# An antibody Fv against an AraC effector-binding domain

The binder covers one face of a helix, the loop that follows it, and the edge of a second loop that is distant in sequence. This surface mixes hydrophobic side chains with several glutamates. It belongs to an AraC effector-binding domain-containing protein from the Bacillus cereus group, and the sequence used may be a single domain of that protein.

Target sequence: MNYHVSLKEIPERNVASVRKVIPSYNCEGDLWSILMQEINVKNISIANPSYSIAVFHDQEYKGNDVDVEIQLHILGEHENTKDVYFKKIERSHVASITVNGSYEQMTDVNEAAAIWIEAEGYELTGSMFNIYHVSPAMESDPNKWVTEVCYPIK

Starting heavy and light variable domains: VH: QVQLVESGGGVVQPGRSLRLSCAASGFTLSNYLMHWVRQAPGKGLEWVAVIYASEDRTSYIESVKGRFTISRDNSKNTLYLQMNSLRVEDTAVYYCALLISFNWLSIENWGQGTLVTVSS VL: DVVMTQSPLSLAVTLGQPASISCRSTQSLVRSLGYIMLNWFQQRPGQSPRRLIYKASNRDSGVPDRFSGSESGTDFTLKISRVEAEDVGLYYCMQSRQYPYTFGQGTKVEIK

The two are predicted to dock like this:
């Protein structure tokens, strides 16, 4: 097992959120485009840390028509639009794996997490999510990407 | 290739002890939740015990608490079941098992079983 | 402890015909996120058990699609759409919602 699992608390935060059923996981960028367009139009301040997050709401892997929500940690109160919702996300207790490199690793990461969560006697309490620390939007070299994969547990 | 092989079964008198071993290969036993399951001759399956990856955490069926101890030796990649104060109703084939059931992951392996016969 | 009750305890089936095995739990097997912690095992004569179904309806790896599982509340069903000769053996439901894990009594399936 090449992945280290850490227990963490992800703090409560206000987010701008876009959630849609999209054709495949590769279409996640379309959601970020919608969100960032609204951020720019309303001149919304991004909080620090920004917590660029993708939540995967399906209970199992799907080849298509996937339910994905992206979130960005923001400041202030804002009115919802057709596509962008502003809401508070509660504190999460998670099992977390930091992944360095390409997203091709994600099957192995999910396997390692499942094994660890079972072996330590935890239960999943929510949808898994990624925190993007260094993403393709910031870095063109896949070897330099940094993704924190989080599994809500109790 | 994942493989589990039980050993240590035999015929013993009531009140005696046996230690069962389950040698694991193809995976690192210390990373997994491990189970013992037994089956009395001509009877159904009965779950017996579990050990978590954290060695301080175990659970047992009530009828074996205080008599049976599940443990492992990570350096030998081997799971154990120490069975003390054996009773006739402990007569069974004993299996070690790796059982994981998540949405995106299912792993299942059983050993071949080892027979424990408790009779006077 | 959670009690699992299977019916029938013995089932004789003509080759190619469907078979259905029921299992009832004395408690809900649902945990957080709605996972249903009910498993079905097959034990062929002289062999170790093999898991067919986990989470009430998910087929385990390598399990033929003629096997399916379903649930309604605390009632669970394993169906074999077309029984084949290799399906002879014992079938068990097992709850894994809480320790101690508990099995049903078993159902013997045989060809008539």
């Amino acid at each position: 097992m090449n992945y280290h699992v850490s227990l963490k608390e992800i703090p409560e935060r206000n987010v701008a959120s876009v959630r849609k059923v999209i054709p495949s996981y590769n279409c996640e960028g379309d959601l970020w485009s919608i969100l960032m367009q609204e951020i720019n139009v309303k001149n919304i301040s991004i909080a620090n840390p920004s917590y660029s997050i993708a939540v995967f709401h399906d209970q199992e892997y799907k080849g298509n028509d996937v339910d994905v929500e992206i979130q960005l940690h923001i400041l202030g109160e804002h009115e919802n639009t057709k596509d962008v919702y502003f809401k508070k996300i509660e504190r999460s207790h998670v099992a977390s794996i930091t992944v360095n490199g390409s997203y091709e690793q994600m099957t192995d990461v999910n396997e390692a997490a499942a094994i660890w969560i079972e072996a330590e006697g935890y239960e999943l309490t929510g949808s898994m999510f990624n925190i993007y620390h260094v993403s393709p939007a910031m870095e063109s070299d896949p070897n330099k990407w940094v993704t924190e994969v989080c599994y809500p547990i109790k | 290739q994942v493989q589990l092989v039980e050993s240590g079964g035999g015929v013993v008198q009531p009140g005696r002890s046996l230690r069962l071993s389950c040698a694991a290969s193809g995976f690192t036993l210390s990373n997994y939740l491990m189970h013992w399951v037994r089956q009395a001759p001509g009877k159904g399956l009965e779950w017996v015990a579990v050990i978590y990856a954290s060695e301080d955490r175990t659970s047992y069926i009530e009828s074996v608490k205080g008599r049976f101890t599940i443990s492992r030796d990570n350096s030998k990649n081997t799971l154990y079941l120490q069975m003390n104060s054996l009773r006739v109703e402990d007569t069974a084939v004993y299996y070690c098992a790796l059982l994981i059931s998540f949405n995106w992951l299912s792993i299942e392996n059983w050993g071949q079983g080892t027979l424990v016969t408790v009779s006077s | 402890d959670v009690v699992m009750t299977q019916s029938p305890l013995s089932l004789a089936v003509t080759l190619g015909q469907p078979a259905s095995i029921s299992c009832r739990s004395t408690q809900s097997l649902v945990r957080s996120l709605g996972y249903i912690m009910l498993n079905w095992f097959q034990q062929r004569p002289g062999q170790s058990p093999r898991r067919l179904i986990y989470k009430a309806s998910n087929r385990d790896s390598g399990v033929p699609d003629r096997f399916s599982g379903s649930e309604s509340g605390t009632d669970f069903t394993l169906k074999i759409s077309r029984v084949e000769a290799e399906d002879v053996g014992l079938y068990y439901c097992m709850q894994s919602r809480q320790y101690p894990y508990t099995f049903g009594q078993g159902t013997k399936v045989e060809i008539k």

Residues are numbered sequentially along each chain, and binder residues are marked heavy or light. Every structure and binding outcome here is computed, with no measurement behind it. Each step makes one mutation in the template, the best design so far, and is compared with it.

The target's helix runs from Asn110 to Glu120 and meets the heavy chain. The following loop, Gly121 to Ser127, and the second loop around Gln59 lie near both CDR-H3 and CDR-L1.

## CDR-L1 at Glu123

The first step, light R31Y, makes predicted affinity fall sharply. In the template, light Arg31 of CDR-L1 packs against the target's Glu123, placing a positive charge near an acidic side chain. The tyrosine variant yields no reliable bound structure, so its contacts are unknown. Either the lost charge or the rigid ring could be responsible, and the starting design remains the template.

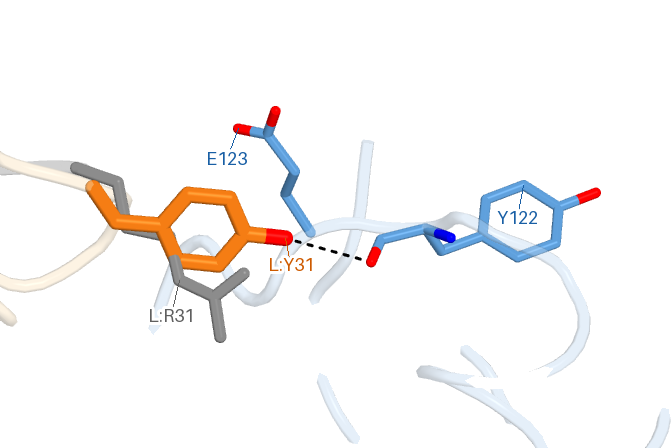
Light R31Y near the target's Tyr122 and Glu123, with the old side chain in gray, the new one in orange and target residues in blue. The close-ups each come from a single predicted structure, whose polar contacts are dashed; some don't hold up in repeat predictions, and the text doesn't count them.

Light R31T also comes out far behind in the prediction and is dropped. Again the model cannot place the binder with confidence. Threonine is small and tyrosine large, so excess bulk cannot account for both results. A more likely common cause is the loss of arginine's long, positively charged side chain beside Glu123.

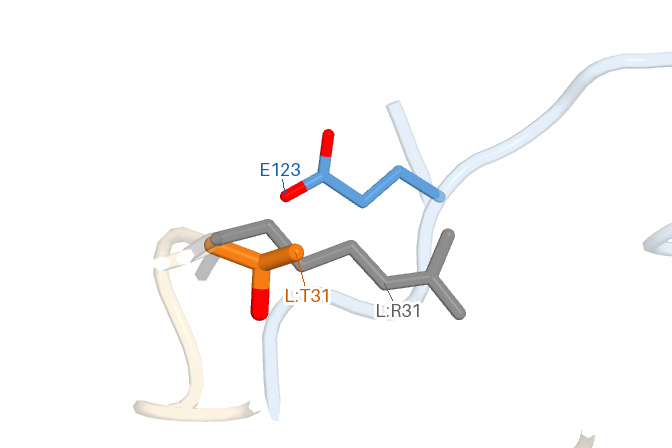
Light R31T beside the target's Glu123.

## The heavy chain along the helix

With heavy L105Y, the design is less likely to bind, by the model. Heavy Leu105 in CDR-H3 rests on the target's Glu111, Ala114 and Ile115, a stretch of helix whose nonpolar surface suits a branched aliphatic side chain. No dependable complex emerges with tyrosine. Its flat ring may fit this spot poorly, and the leucine stays.

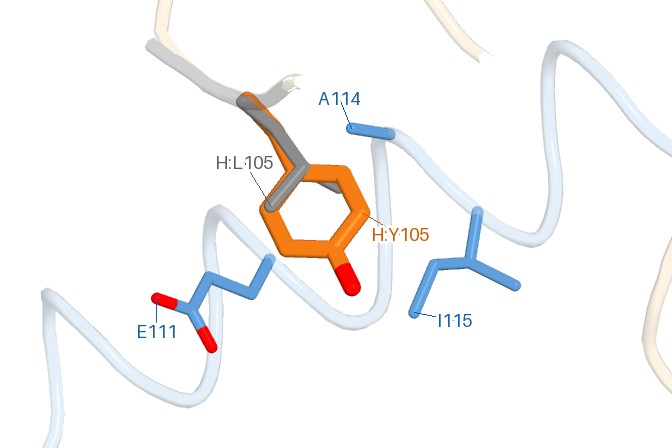
Heavy L105Y at the target's Glu111, Ala114 and Ile115.

Heavy Y52W is predicted to diminish binding greatly. Heavy Tyr52 in CDR-H2 lies against the target's Glu120 and Gly121, where the helix ends. Because glycine has no side chain, a ring can approach the backbone closely there. Tryptophan is broader and lacks the hydroxyl, which may spoil that fit, although the variant's placement is too uncertain to tell. The template is unchanged.

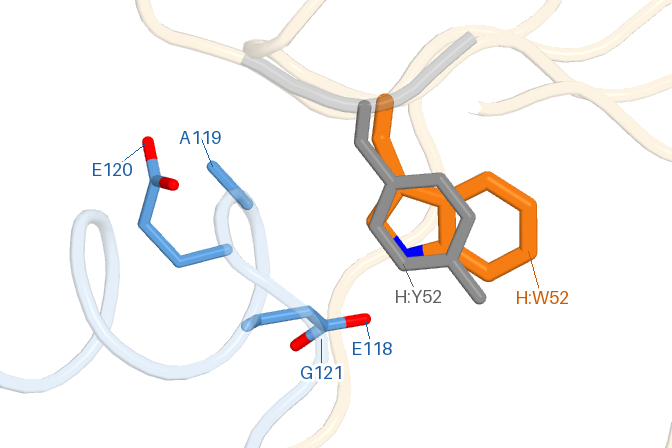
Heavy Y52W near the target's Glu118, Ala119, Glu120 and Gly121.

Predicted affinity rises with heavy A53K. The original alanine in CDR-H2 packs on the target's Ala119 and forms a backbone-to-backbone hydrogen bond with it. Lysine preserves both interactions and extends to Trp116 and Glu120. Its long hydrocarbon stem probably covers surface that alanine cannot reach, and its charge may suit the acidic surroundings, though it forms no salt bridge. Heavy A53K enters the template.

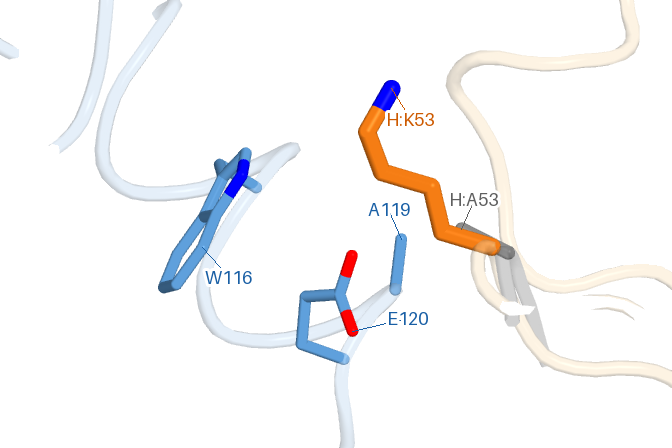
Heavy A53K with the target's Trp116, Ala119 and Glu120.

## CDR-L1 and CDR-H3 around Leu124 and Glu118

Light L33Y leaves predicted affinity about level. Light Leu33 lies along the target's Leu124, Thr125 and Gly126. Tyrosine covers the same stretch, reaches Gln59 and hydrogen-bonds to Ser127. Nearby, light Arg31 gains a salt bridge with Glu123, and light Ser32 gains a hydrogen bond to the backbone of Leu124. The contacts do not explain why these additions bring no advantage, and the mutation is not retained.

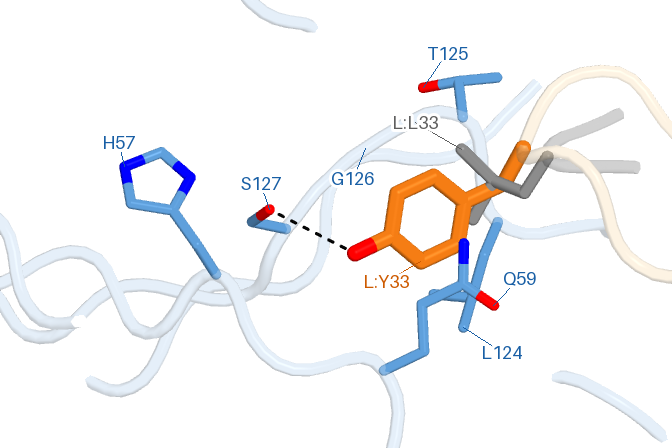
Light L33Y among the target's His57, Gln59, Leu124, Thr125, Gly126 and Ser127.

Heavy S101P comes out behind in the prediction. Serine and proline alike only graze the target's Glu118, and the differences appear elsewhere. The adjacent heavy Ile100 loses its packing on Glu118, while light Ser32 picks up Thr125. Proline restricts the backbone and removes an amide hydrogen, so it may shift this part of CDR-H3 away from the helix. The template keeps serine.

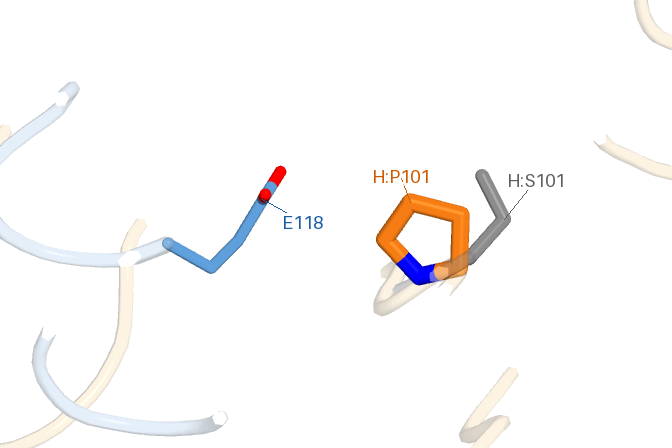
Heavy S101P next to the target's Glu118.

At the next position, heavy F102P causes a steep drop in predicted affinity and is discarded. Heavy Phe102 packs on the target's Ala114, Ile117 and Leu124, spanning a hydrophobic patch between the helix and the following loop. Proline is too short to cover such a patch and also constrains CDR-H3. The variant has no trustworthy bound structure, so these two possible costs cannot be separated.

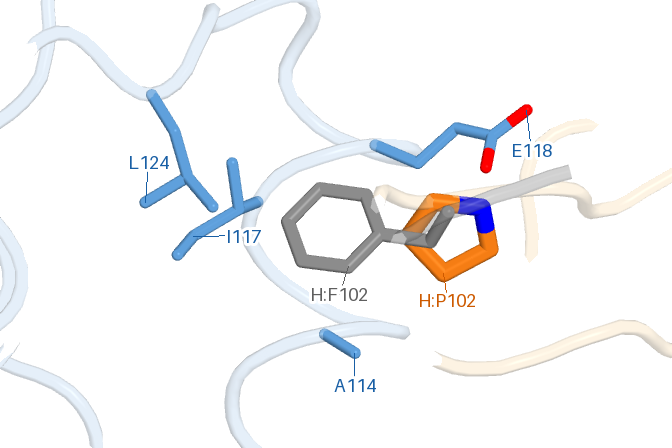
Heavy F102P facing the target's Ala114, Ile117, Glu118 and Leu124.

## The light chain around Glu123

Light R31L makes the design much less likely to bind, by the model. Leucine still packs on the target's Glu123, as arginine does, but light Tyr35 loses its hydrogen bond to Gln59. Packing on the glutamate therefore appears insufficient. Tyrosine, threonine and leucine differ in shape, yet all are neutral and all fare poorly, which points to a role for arginine's charge or its particular reach. Light Arg31 is kept.

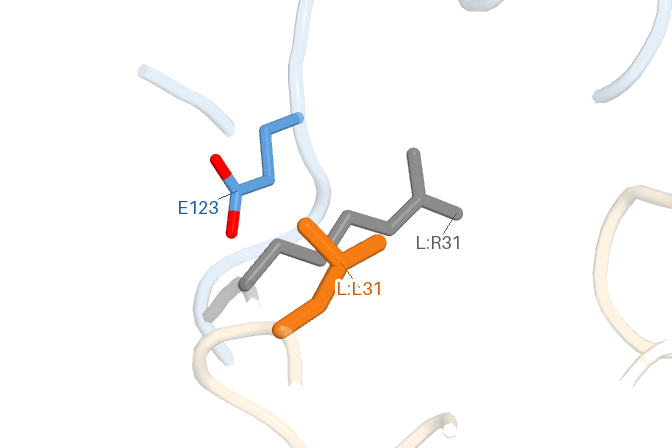
Light R31L against the target's Glu123.

Light R97K makes little difference to predicted binding. Light Arg97 in CDR-L3 only brushes the target's Glu123, and lysine makes no persistent contact with the target, while light Arg31 gains a salt bridge to that glutamate. A peripheral position and a conserved charge plausibly explain the neutral result. The template stays as it is.

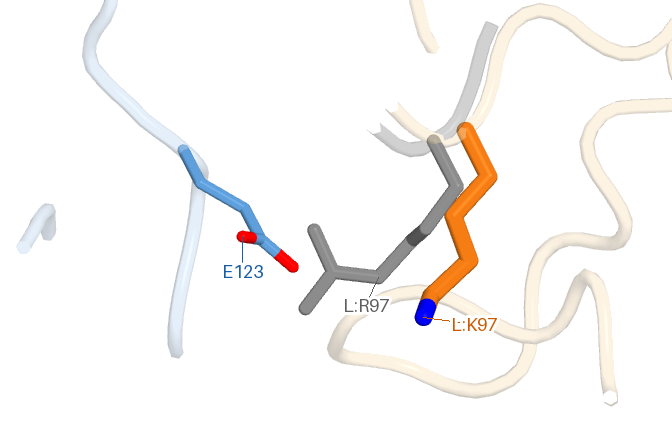
Light R97K near the target's Glu123.

## CDR-H3 and CDR-H1 near Ile115 and Leu124

Predicted affinity falls with heavy I100H. In the current template, heavy Ile100 packs on the target's Glu118. Histidine packs on Ala114, Ile115 and Glu118 and hydrogen-bonds to Glu118, while light Tyr35 gains a hydrogen bond to the backbone of Gln59. These extra contacts do not account for the decline. One possibility is that partly burying a polar ring costs more than its hydrogen bond returns. Isoleucine remains.

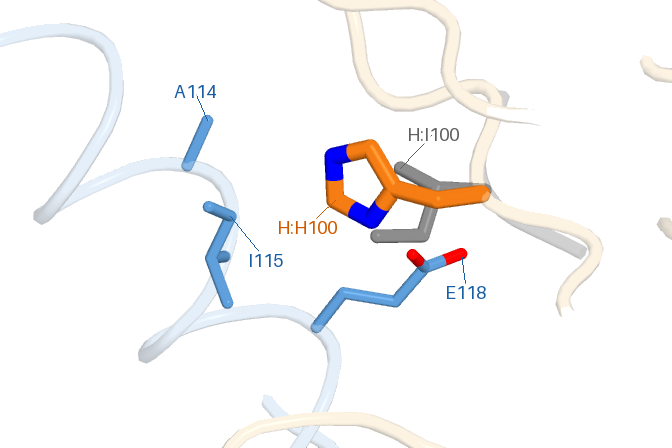
Heavy I100H with the target's Ala114, Ile115 and Glu118.

Heavy N103P is predicted to boost binding. Asparagine and proline both pack on the target's Leu124, and with proline present, light Arg31 forms a salt bridge with Glu123. That bridge also appears in steps with no benefit, so it is unlikely to be the whole explanation. More plausibly, the nonpolar ring suits Leu124 and holds CDR-H3 in a shape that fits the target. The results at heavy positions 101 and 102 show that proline is not favored throughout this loop. Heavy N103P joins heavy A53K in the template.

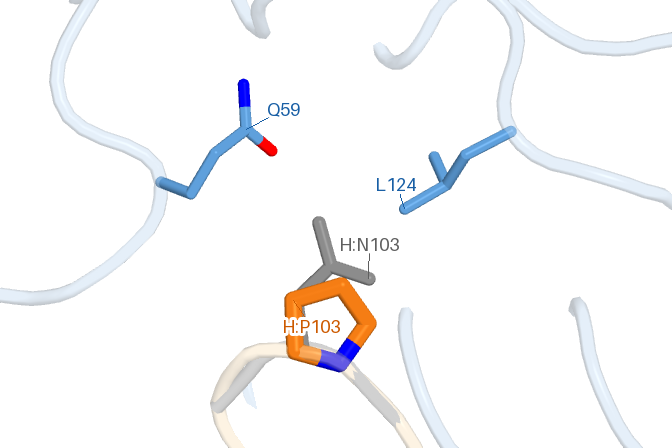
Heavy N103P near the target's Gln59 and Leu124.

Heavy Y32V comes out behind in the prediction and is set aside. Heavy Tyr32 in CDR-H1 packs on the target's Ile115, whereas valine makes only glancing contact with Ile115 and Ala119. Although hydrophobic, valine seems too short to reach the helix properly from this position.

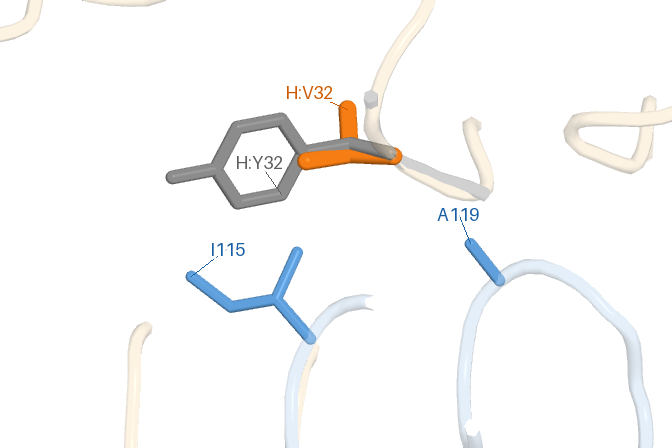
Heavy Y32V near the target's Ile115 and Ala119.

## CDR-L1 between the two target loops

Light L33Y, now made in the template carrying heavy Pro103, raises predicted affinity. The leucine packs on the target's Leu124, Thr125 and Gly126. Tyrosine adds packing on Gln59 and Ser127, hydrogen-bonds to Ser127, and uses its backbone to bond to Gln59. Heavy Pro103 now also touches Gln59, heavy Trp104 reaches Glu60, and light Ser32 bonds to the backbone of Leu124. Light Arg31 loses its salt bridge with Glu123.

The only sequence difference from the earlier, neutral test of this mutation is heavy N103P. The proline may arrange CDR-H3 so that both chains can engage the Gln59 loop together. Light L33Y is carried forward.

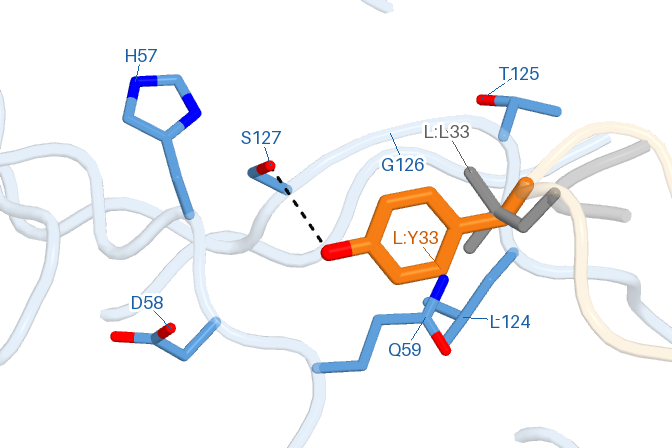
Light L33Y among the target's His57, Asp58, Gln59, Leu124, Thr125, Gly126 and Ser127.

## Heavy-chain leucines on the helix

Heavy L105H lowers predicted affinity and is not adopted. Like leucine, histidine packs on the target's Glu111, Ala114 and Ile115. Contacts with Glu60 change, as heavy Trp104 loses its packing there and light Lys55 gains a salt bridge. Both histidine and tyrosine fall behind at this position, suggesting that the helix prefers an aliphatic side chain to a flat ring bearing polar atoms.

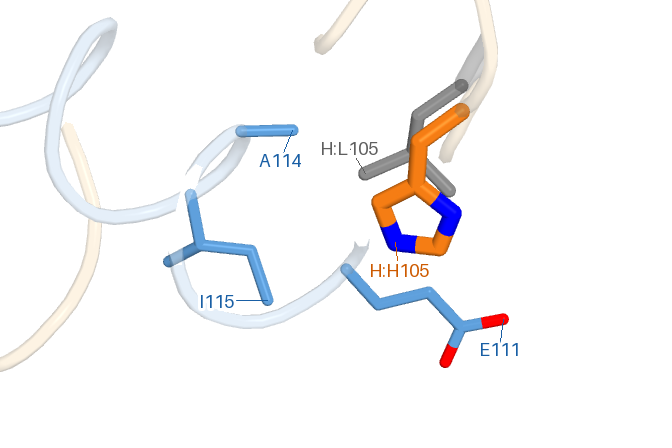
Heavy L105H at the target's Glu111, Ala114 and Ile115.

With heavy L33I, predicted binding is essentially unchanged. Heavy Leu33 in CDR-H1 packs on the target's Glu118 and Ala119. Isoleucine keeps only the Glu118 contact, and light Lys55 gains a salt bridge with Glu60. The two side chains are alike in size and hydrophobicity, which probably explains the tolerance. The template retains leucine.

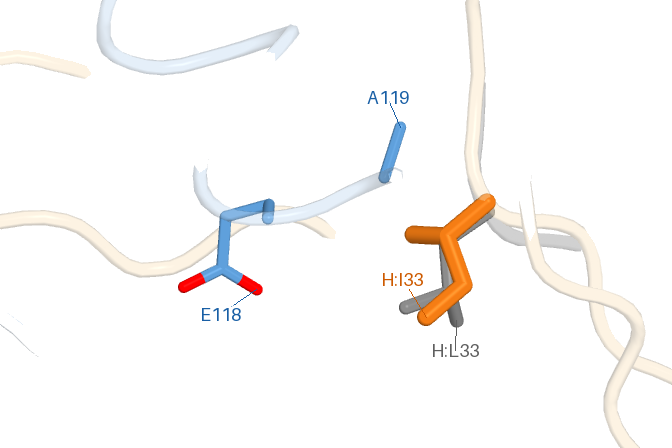
Heavy L33I beside the target's Glu118 and Ala119.

## The resulting complex

The best design carries heavy A53K, heavy N103P and light L33Y. It comes out far ahead of the starting design in the prediction, and its interface is modelled with confidence.

Final sequences: VH: QVQLVESGGGVVQPGRSLRLSCAASGFTLSNYLMHWVRQAPGKGLEWVAVIYKSEDRTSYIESVKGRFTISRDNSKNTLYLQMNSLRVEDTAVYYCALLISFPWLSIENWGQGTLVTVSS VL: DVVMTQSPLSLAVTLGQPASISCRSTQSLVRSYGYIMLNWFQQRPGQSPRRLIYKASNRDSGVPDRFSGSESGTDFTLKISRVEAEDVGLYYCMQSRQYPYTFGQGTKVEIK

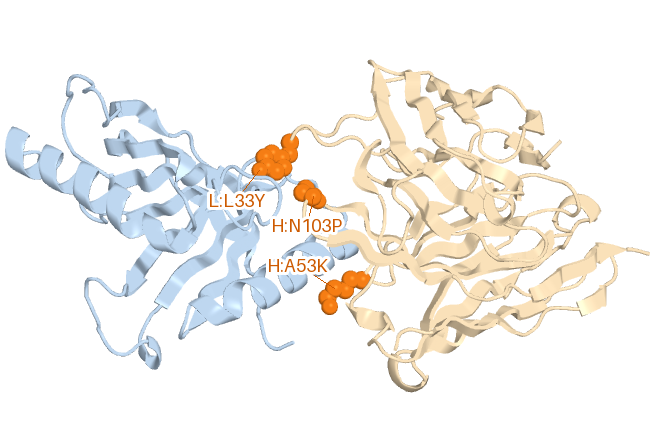
The whole final complex, with the target in pale blue, the binder in pale orange and side chains that differ from the start as orange spheres.

## What the predictions favor on this target

Along the helix, the predictions favor nonpolar packing from CDR-H3: heavy Ile100 on Ile115 and Glu118, heavy Phe102 between the helix and Leu124, and heavy Leu105 over Ala114 and Ile115. Heavy Trp104, which is never mutated, packs on Ala114, Leu124 and Tyr151 and bonds to the backbone of Asn110. In CDR-H1, heavy position 32 favors a side chain long enough to reach Ile115, while heavy position 33 accepts leucine or isoleucine. At the helix end, the model prefers heavy Tyr52 over Gly121 and the long heavy Lys53 against Trp116 and Glu120.

At the loops, the predictions favor arginine at light position 31 beside Glu123, proline at heavy position 103 against Leu124, and, with that proline present, tyrosine at light position 33 linking Gln59 to Ser127. They disfavor neutral replacements for light Arg31, polar rings at heavy positions 100 and 105, tryptophan at heavy position 52, and proline at heavy positions 101 and 102. An added hydrogen bond or salt bridge is not enough by itself to raise predicted affinity, and the side chains favored are those that appear to suit both the target surface and the neighboring binder loops.